Biochemist: The site on this pentapeptide repeat-containing protein from Corynebacterium diphtheriae is a stretch of loops where aromatic rings lie among charged and polar side chains. How does a small helical binder cover those rings without stranding a charge away from water?

The target sequence is: MMTSMTREEVEKIVAKARAENKTPNLRGADLRFADLCGVDLCGADLQAADFQGANLRDADFQGADLRGANLRFANLWDANLWDANLWGASLRFPSLWGADLRGCKWDGPLEDLKPQGGDVTLDEKDRANHVRG

The starting minibinder, of 87 residues, is: PTEEERREQEERERRDLRGLEEDHERLVDIVAEGKEPLEAIEHFIMNLIKGVERSIAEAKNEENRRKFIEVLRKFKELLAVVRRKMQ

Computed backbone of the complex, before any changes:
Amino acid sequence: MMTSMTREEVEKIVAKARAENKTPNLRGADLRFADLCGVDLCGADLQAADFQGANLRDADFQGADLRGANLRFANLWDANLWDANLWGASLRFPSLWGADLRGCKWDGPLEDLKPQGGDVTLDEKDRANHVRG
Amino acid sequence: PTEEERREQEERERRDLRGLEEDHERLVDIVAEGKEPLEAIEHFIMNLIKGVERSIAEAKNEENRRKFIEVLRKFKELLAVVRRKMQ
């Protein structure tokens, strides 16, 4: 039985880890349908986290580890995904308008990251997609 | 606001409208296919609606604002379809 975590719980985990100079650990977190607009998850360990249907508009994922995360139907409008690791992540039908994917790693189908007017850089090993800047 | 700032805002509004039209077109197809979880689609549409409502409030170009209003109506219609299917 899983209950989606709240924004407040996420922020407490992040703040505690950063106060201890540690990587925020949200591995496997159930964040389905969460309203995480503008949340700061920079550098966080989000491996296998479930973001299905979450509002991640304006969220900061710079350098975050999203390997195996479920981002299906997530709203990533204007999200910062610079250097994020999306290896093995599920990105069926996200909204990526204005998102910054430069330097991220991605090993899935390119059509799942359709261009939406922002800079998008994908690596499906060394280089997957090209963003136009 | 300067003339340059106004022109840049209007151009961003047009780019946003293209993205929203694309998202709506894709969503219609996905809903018609009936293969994806409806609760996820519902939340996705709700999140887009929030963004469109903000765009309407902030729009500087009247023609673009009218287009955002029409897009909002289309997303609300689609949301109603999704919610009916969930019953």

Structural biologist: We can compare binder mutants, each against the working design, the best so far. All the structures and outcomes are computed, with nothing measured at the bench.

Biochemist: Take isoleucine in place of Arg15, alanine in place of Asp16 and valine in place of Pro37.

Structural biologist: On helix 1, Asp16 rests against target Trp97, while Arg15 and the loop's Pro37 only graze the target. Predicted affinity decreases sharply. No reliable pose emerges, and no single edit can be blamed.

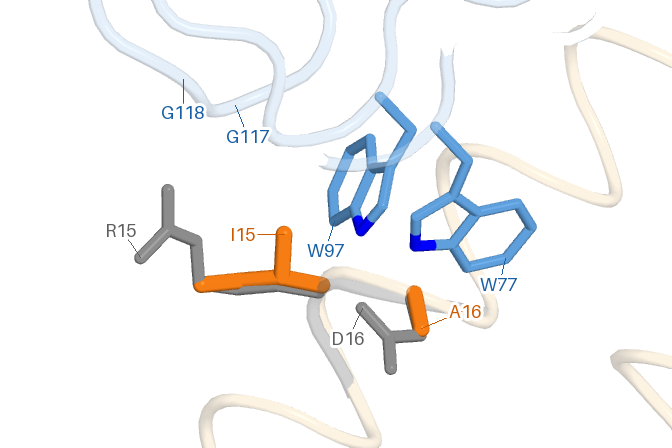
Isoleucine in place of Arg15 and alanine in place of Asp16, overlaid on the earlier pose, with old side chains gray, new ones orange and target Trp77, Trp97, Gly117 and Gly118 blue. In every panel, a dashed line is a polar contact in that particular model; the text goes by what most predictions agree on, which may be fewer bonds.

Biochemist: What about leucine in place of Arg26, histidine in place of Ile30 and arginine in place of Glu36?

Structural biologist: Arg26 and Ile30, on helix 1, lean on target Phe93; the loop's Glu36 forms salt bridges with target Arg72 and Arg92. This mutant is a far poorer predicted binder, without a dependable pose. Charge repulsion at position 36 is plausible, though that edit is not isolated.

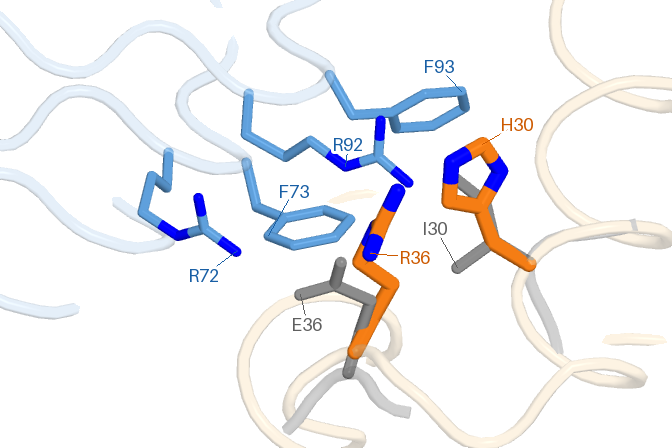
Arginine in place of Glu36 and histidine in place of Ile30, overlaid on the earlier pose, with target Arg72, Phe73, Arg92 and Phe93.

Biochemist: And tryptophan in place of Glu33, histidine in place of Asn47 and tyrosine in place of Leu48?

Structural biologist: Asn47, on helix 2, meets target Asn55 and Asn75; the other two make glancing contacts. Predicted affinity decreases greatly, and the binder's placement becomes uncertain. The added rings may together crowd the interface.

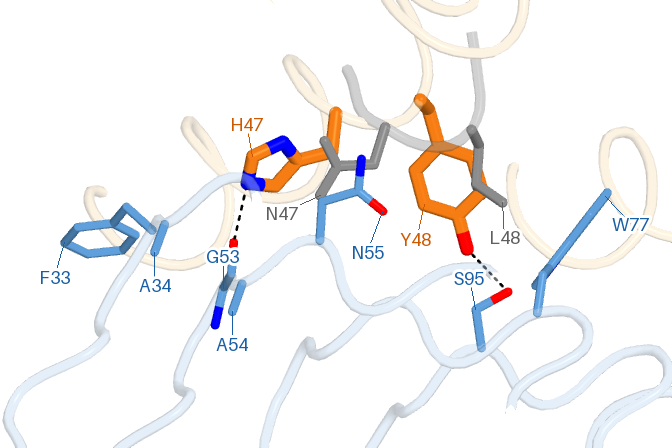
Histidine in place of Asn47 and tyrosine in place of Leu48, with target Phe33, Asn55 and Trp77.

Biochemist: Suppose we put valine in place of Leu20, glutamate in place of Arg26 and phenylalanine in place of Asn47.

Structural biologist: Leu20 touches target Trp77, Arg26 target Phe93, and Asn47 those same target asparagines. The result is a much poorer predicted binder, with no trustworthy pose to explain why.

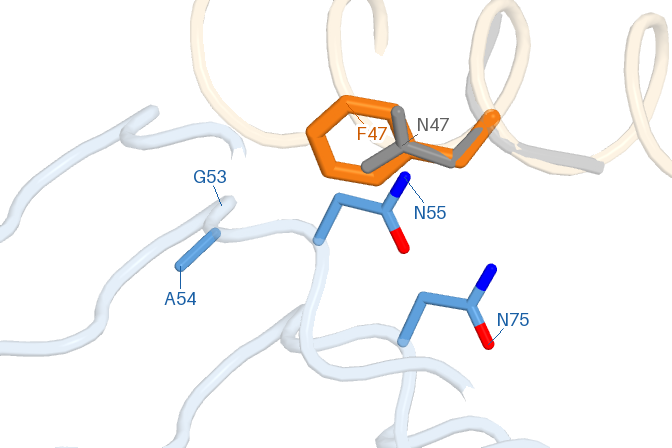
Phenylalanine in place of Asn47, overlaid on the earlier pose, with target Gly53, Ala54, Asn55 and Asn75.

Biochemist: What does lysine in place of Ile41 do alone?

Structural biologist: Ile41, on helix 2, sits against target Phe73. Predicted affinity decreases steeply, leaving no convincing pose. A charged amine is probably ill suited to a position that gives the ring nonpolar cover.

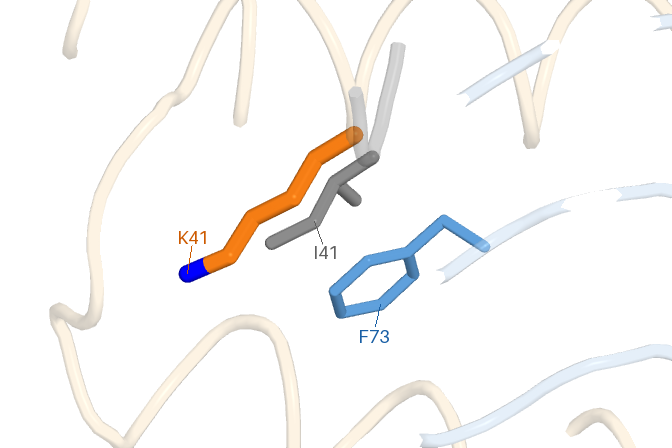
Lysine in place of Ile41, overlaid on the earlier pose, with target Phe73.

Biochemist: How about leucine in place of Ile41, tyrosine in place of His43 and tryptophan in place of Gly51?

Structural biologist: Along helix 2, these meet target Phe73, Phe33 and, faintly, Arg57, respectively. The mutant is a far poorer predicted binder and cannot be placed reliably. Tryptophan may not fit where glycine sits, but the other edits could contribute.

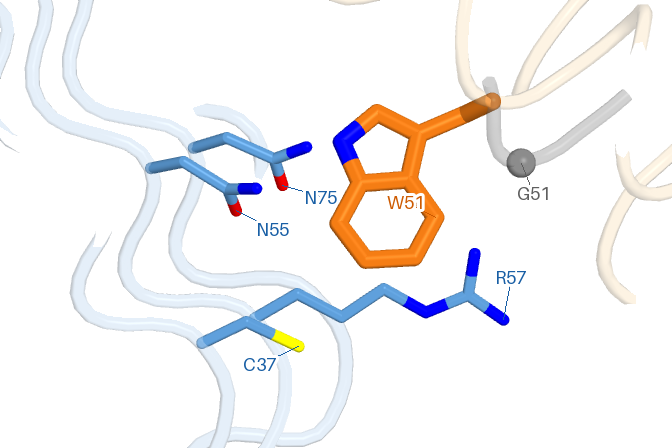
Tryptophan in place of Gly51, with target Cys37, Asn55, Arg57 and Asn75.

Biochemist: And glutamate in place of Leu27?

Structural biologist: Leu27, on helix 1, lies against target Phe93. Predicted affinity decreases. Glutamate only brushes target Phe73, and binder Phe44 also loses target Phe93. A carboxylate likely covers this aromatic patch poorly.

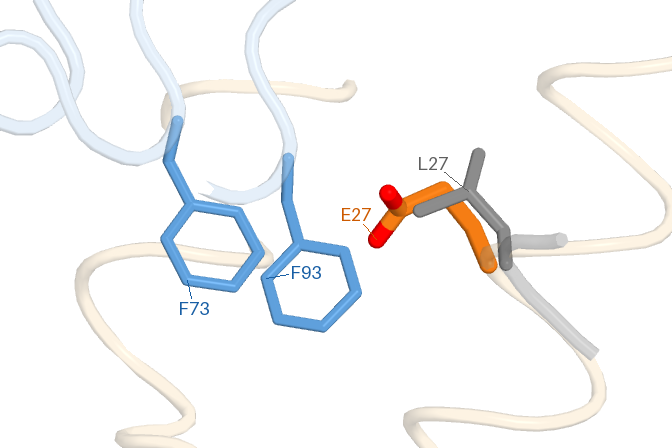
Glutamate in place of Leu27, with target Phe73 and Phe93.

Biochemist: Next door, what about histidine in place of Arg26?

Structural biologist: Arg26 also contacts target Phe93. Predicted affinity is essentially unchanged, and the edit is not kept. Histidine finds no stable partner, and binder Phe44 loses target Phe93, so those contacts seem dispensable in this design.

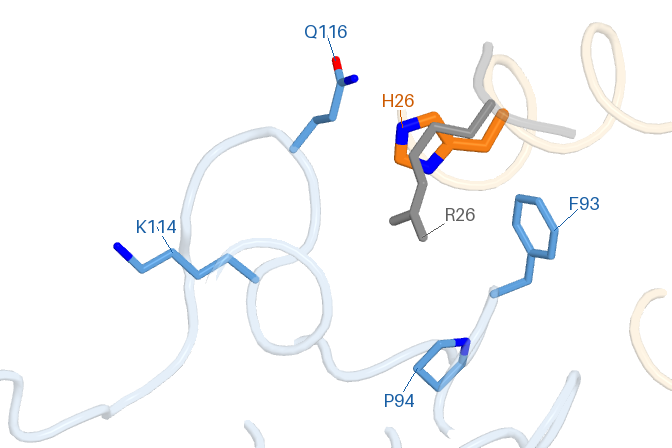
Histidine in place of Arg26, with target Phe93, Pro94, Lys114 and Gln116.

Biochemist: Consider alanine in place of Leu20, isoleucine in place of Val52 and histidine in place of Asn61.

Structural biologist: Only Leu20 has a steady partner, target Trp77. Predicted affinity stays about level, so the start remains the working design. Ala20 skims target Trp97, and Ile52 target Trp77. Binder Gly51 gains a backbone hydrogen bond to target Arg57, while binder Glu36 loses its salt bridge with target Arg92. Gains and losses may cancel.

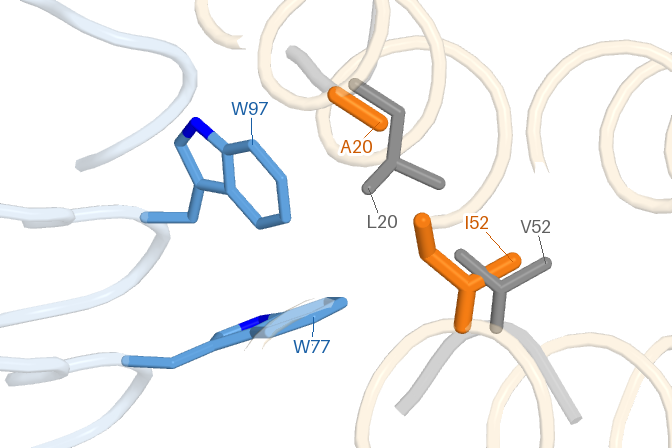
Alanine in place of Leu20 and isoleucine in place of Val52, with target Trp77 and Trp97.

Biochemist: What happens with leucine in place of Phe44?

Structural biologist: Phe44 reaches from helix 2 to target Phe73, Ala74, Phe93, Pro94 and Ser95. Predicted affinity increases, and this becomes the working design. Leucine nestles against target Phe73 and Asn75, while target Trp97 gains a backbone hydrogen bond with binder Arg15 and packing from binder Arg18. The smaller hydrophobic side chain may let helix 1 settle more favorably.

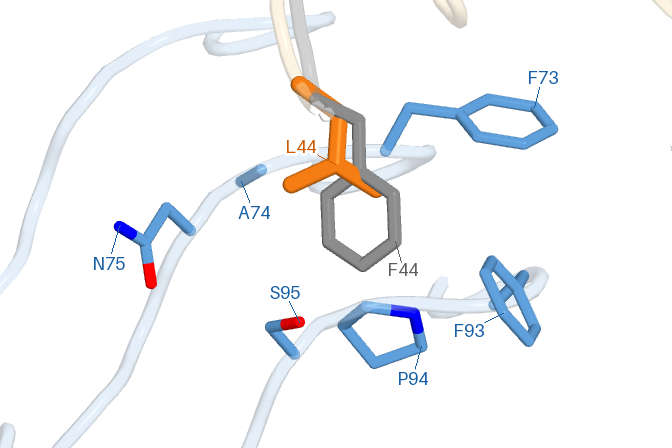
Leucine in place of Phe44, with target Phe73, Asn75, Phe93 and Ser95.

Biochemist: From there, what about arginine in place of Leu48?

Structural biologist: Leu48, on helix 2, now rests on target Trp77. Predicted affinity decreases sharply, and no clear pose remains. A long, charged side chain probably disrupts close nonpolar packing against the indole.

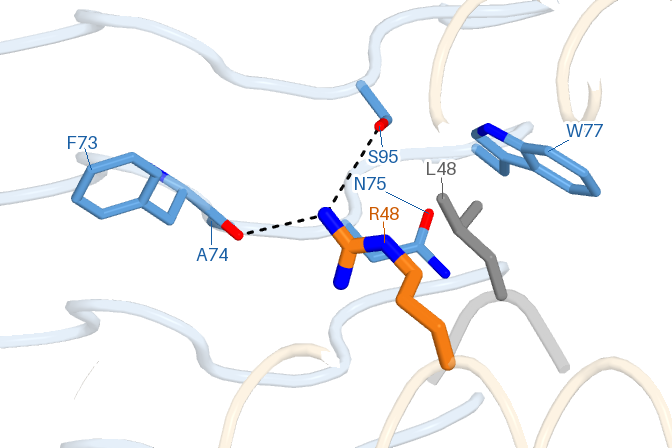
Arginine in place of Leu48, with target Asn75, Trp77 and Ser95.

Biochemist: And tryptophan in place of Leu20, methionine in place of Arg26 and glutamate in place of Asp29?

Structural biologist: Leu20 touches target Trp77, Arg26 now meets target Pro115 and Gln116, and Asp29 has no regular partner. This is a poorer predicted binder. Trp20 keeps target Trp77 and Met26 grazes target Phe93, but binder Leu48 loses target Trp77 and binder Ile30 loses target Phe73. The bulky tryptophan might displace Leu48, though the edits cannot be separated.

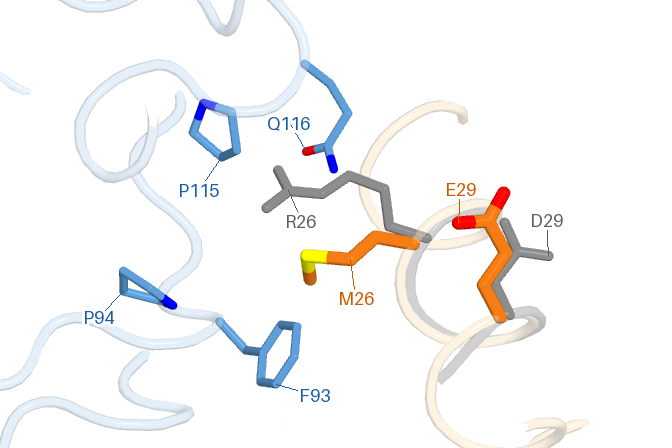
Methionine in place of Arg26 and glutamate in place of Asp29, with target Phe93, Pro115 and Gln116.

Biochemist: What about proline in place of Leu44?

Structural biologist: Leu44 contacts target Phe73 and Asn75. There is a large decrease in predicted affinity, with no credible pose. Proline lacks a backbone amide hydrogen, so it likely distorts helix 2 besides removing leucine's packing.

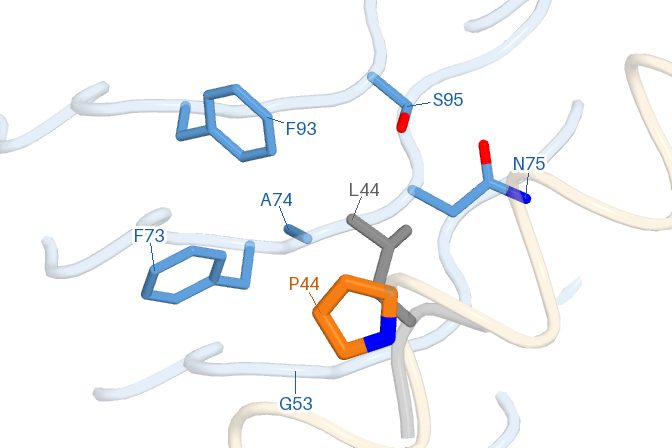
Proline in place of Leu44, with target Phe73, Asn75 and Phe93.

Biochemist: How does glutamate in place of Asp23 fare?

Structural biologist: Asp23, on helix 1, hydrogen-bonds to target Trp77 and Ser95. Predicted affinity decreases. Glutamate loses those bonds and merely skims target Ser95 and Gln116. With charge conserved, the extra methylene presumably spoils the geometry.

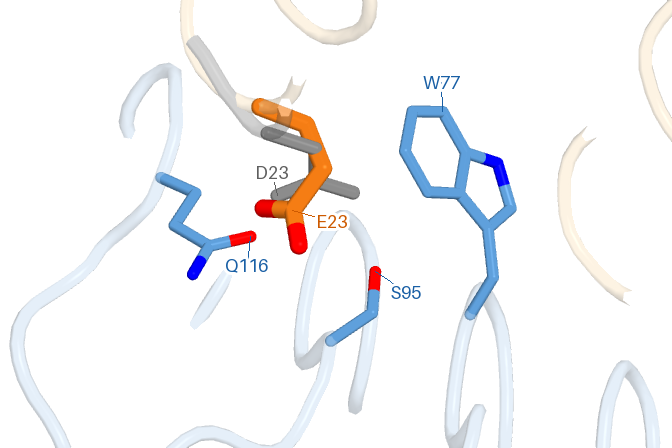
Glutamate in place of Asp23, with target Trp77, Ser95 and Gln116.

Biochemist: Take arginine in place of Glu4, glutamate in place of Lys35 and tyrosine in place of Asn47.

Structural biologist: Glu4, on helix 1, and the loop's Lys35 make no lasting target contact. Asn47 touches target Asn55 and hydrogen-bonds to the backbone of target Gly53. The mutant is a better predicted binder, and all three edits enter the working design. Tyr47 hydrogen-bonds to the backbone of target Phe33 and Asp35 and lies against target Asp35, Ala54 and Asn55. Its hydroxyl-tipped ring plausibly helps, reaching where histidine or phenylalanine could not bond. The other new residues stay off the target, but their contribution cannot be excluded.

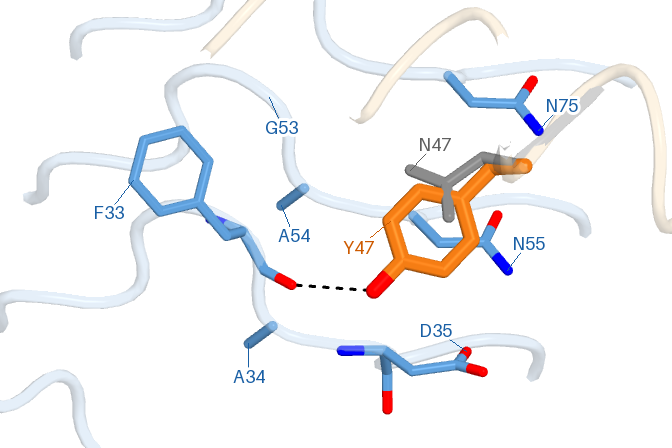
Tyrosine in place of Asn47, with target Phe33, Asp35, Ala54 and Asn55.

Biochemist: What about methionine in place of Arg26, by itself?

Structural biologist: Here Arg26 leans on target Phe93. Predicted affinity decreases greatly. The binder shifts, Met26 meets target Arg72 and Phe73, and binder Arg15 loses its salt bridge with target Asp78 and backbone hydrogen bond to target Trp97. Since histidine is tolerated in the starting design, arginine may not be essential; methionine may instead favor a competing pose.

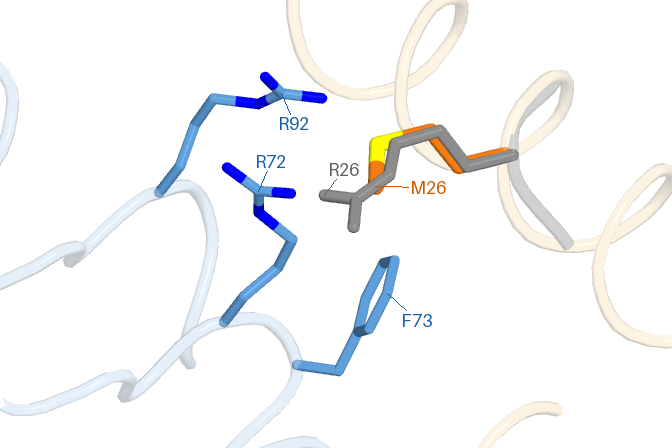
Methionine in place of Arg26, with the old binder overlaid on the new pose beside target Arg72, Phe73 and Arg92.

Biochemist: And arginine in place of Glu8?

Structural biologist: Glu8, early in helix 1, has no consistent target contact. Predicted affinity holds about steady, and the edit is not kept. Arg8 likewise stays clear, which probably explains the indifference, although binder Arg12 gains a salt bridge with target Asp78.

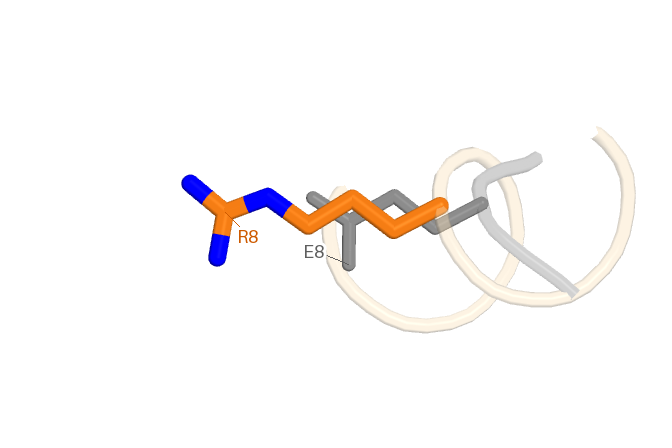
Arginine in place of Glu8, with no target residue near enough to draw.

Biochemist: Suppose we combine lysine in place of Ile41, glycine in place of Leu44 and arginine in place of Leu48.

Structural biologist: Together these helix 2 residues cover target Phe73, Asn75 and Trp77. The mutant is a much poorer predicted binder, with no reliable placement. Charges and a gap likely ruin this hydrophobic face, consistent with the lysine and arginine edits made singly.

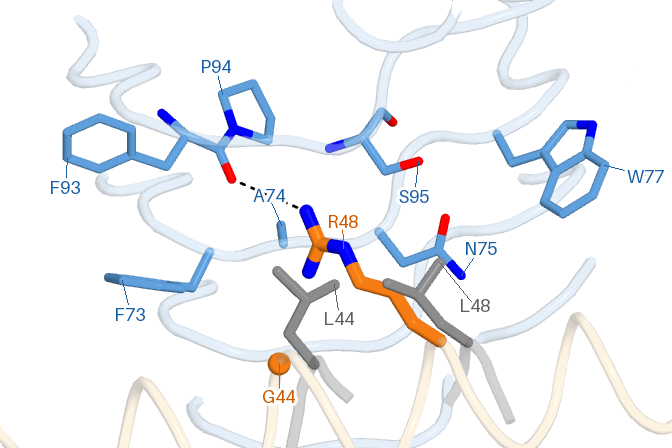
Glycine in place of Leu44 and arginine in place of Leu48, with target Phe73, Asn75 and Trp77.

Biochemist: What about valine in place of Leu48?

Structural biologist: Leu48 sits against target Trp77. Predicted affinity decreases steeply. Valine loses that ring and only brushes target Asn75, while binder Arg15 and Arg18 lose target Asp119 and Trp97, respectively. Being nonpolar seems insufficient: valine is shorter, and its branching suits a helix less well.

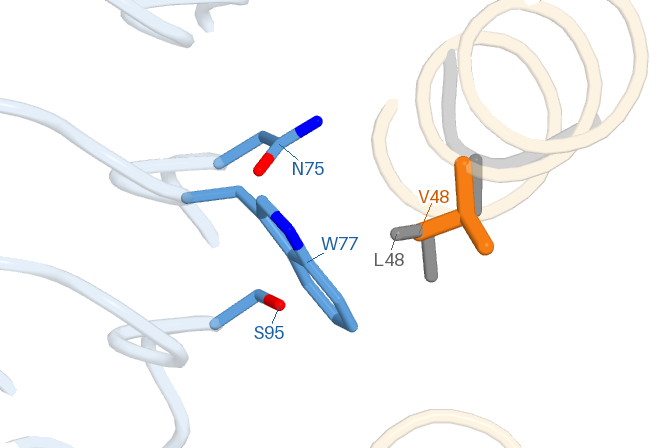
Valine in place of Leu48, with target Asn75, Trp77 and Ser95.

Biochemist: Which design comes out best overall?

Structural biologist: The one with arginine in place of Glu4, glutamate in place of Lys35, leucine in place of Phe44 and tyrosine in place of Asn47. It is a far better predicted binder than the start, with a confidently modelled interface.

Its sequence is: PTERERREQEERERRDLRGLEEDHERLVDIVAEGEEPLEAIEHLIMYLIKGVERSIAEAKNEENRRKFIEVLRKFKELLAVVRRKMQ

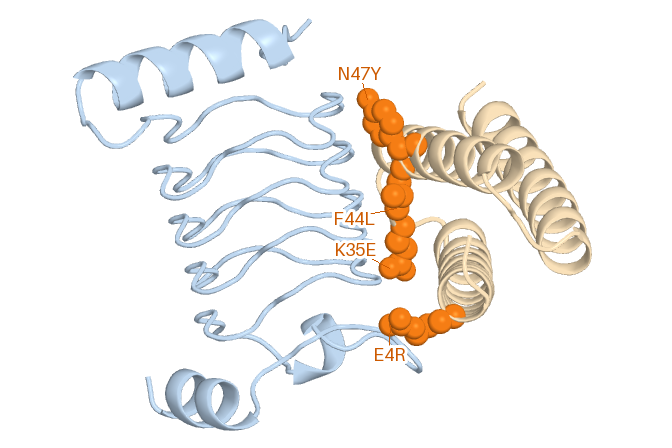
The whole final complex, with the target pale blue, the binder pale orange and side chains that differ from the start as orange spheres.

Biochemist: So what does this target want from a binder?

Structural biologist: The predictions favor a nonpolar stripe on helix 2, with Ile41 and Leu44 against target Phe73 and Leu48 against target Trp77. Size matters: leucine is preferred to phenylalanine at 44 and to valine at 48. Alongside, binder Tyr47 appears well suited to bonding with the target backbone, though it is never changed alone.

On helix 1, they favor the short Asp23 for hydrogen bonds to target Trp77 and Ser95, and leucine over glutamate at 27. Binder Leu20 and Ile30 add nonpolar cover for the target's rings. Around that core, binder Glu36 pairs with target Arg72 and Arg92, and binder Arg15 with target Asp78 and Asp119, although neither position is edited singly.

They disfavor positive charge at binder positions 41 and 48, proline at 44 and methionine at 26. Overall, they favor aliphatic side chains sized to fit the target's rings, with charged groups placed where they have polar partners.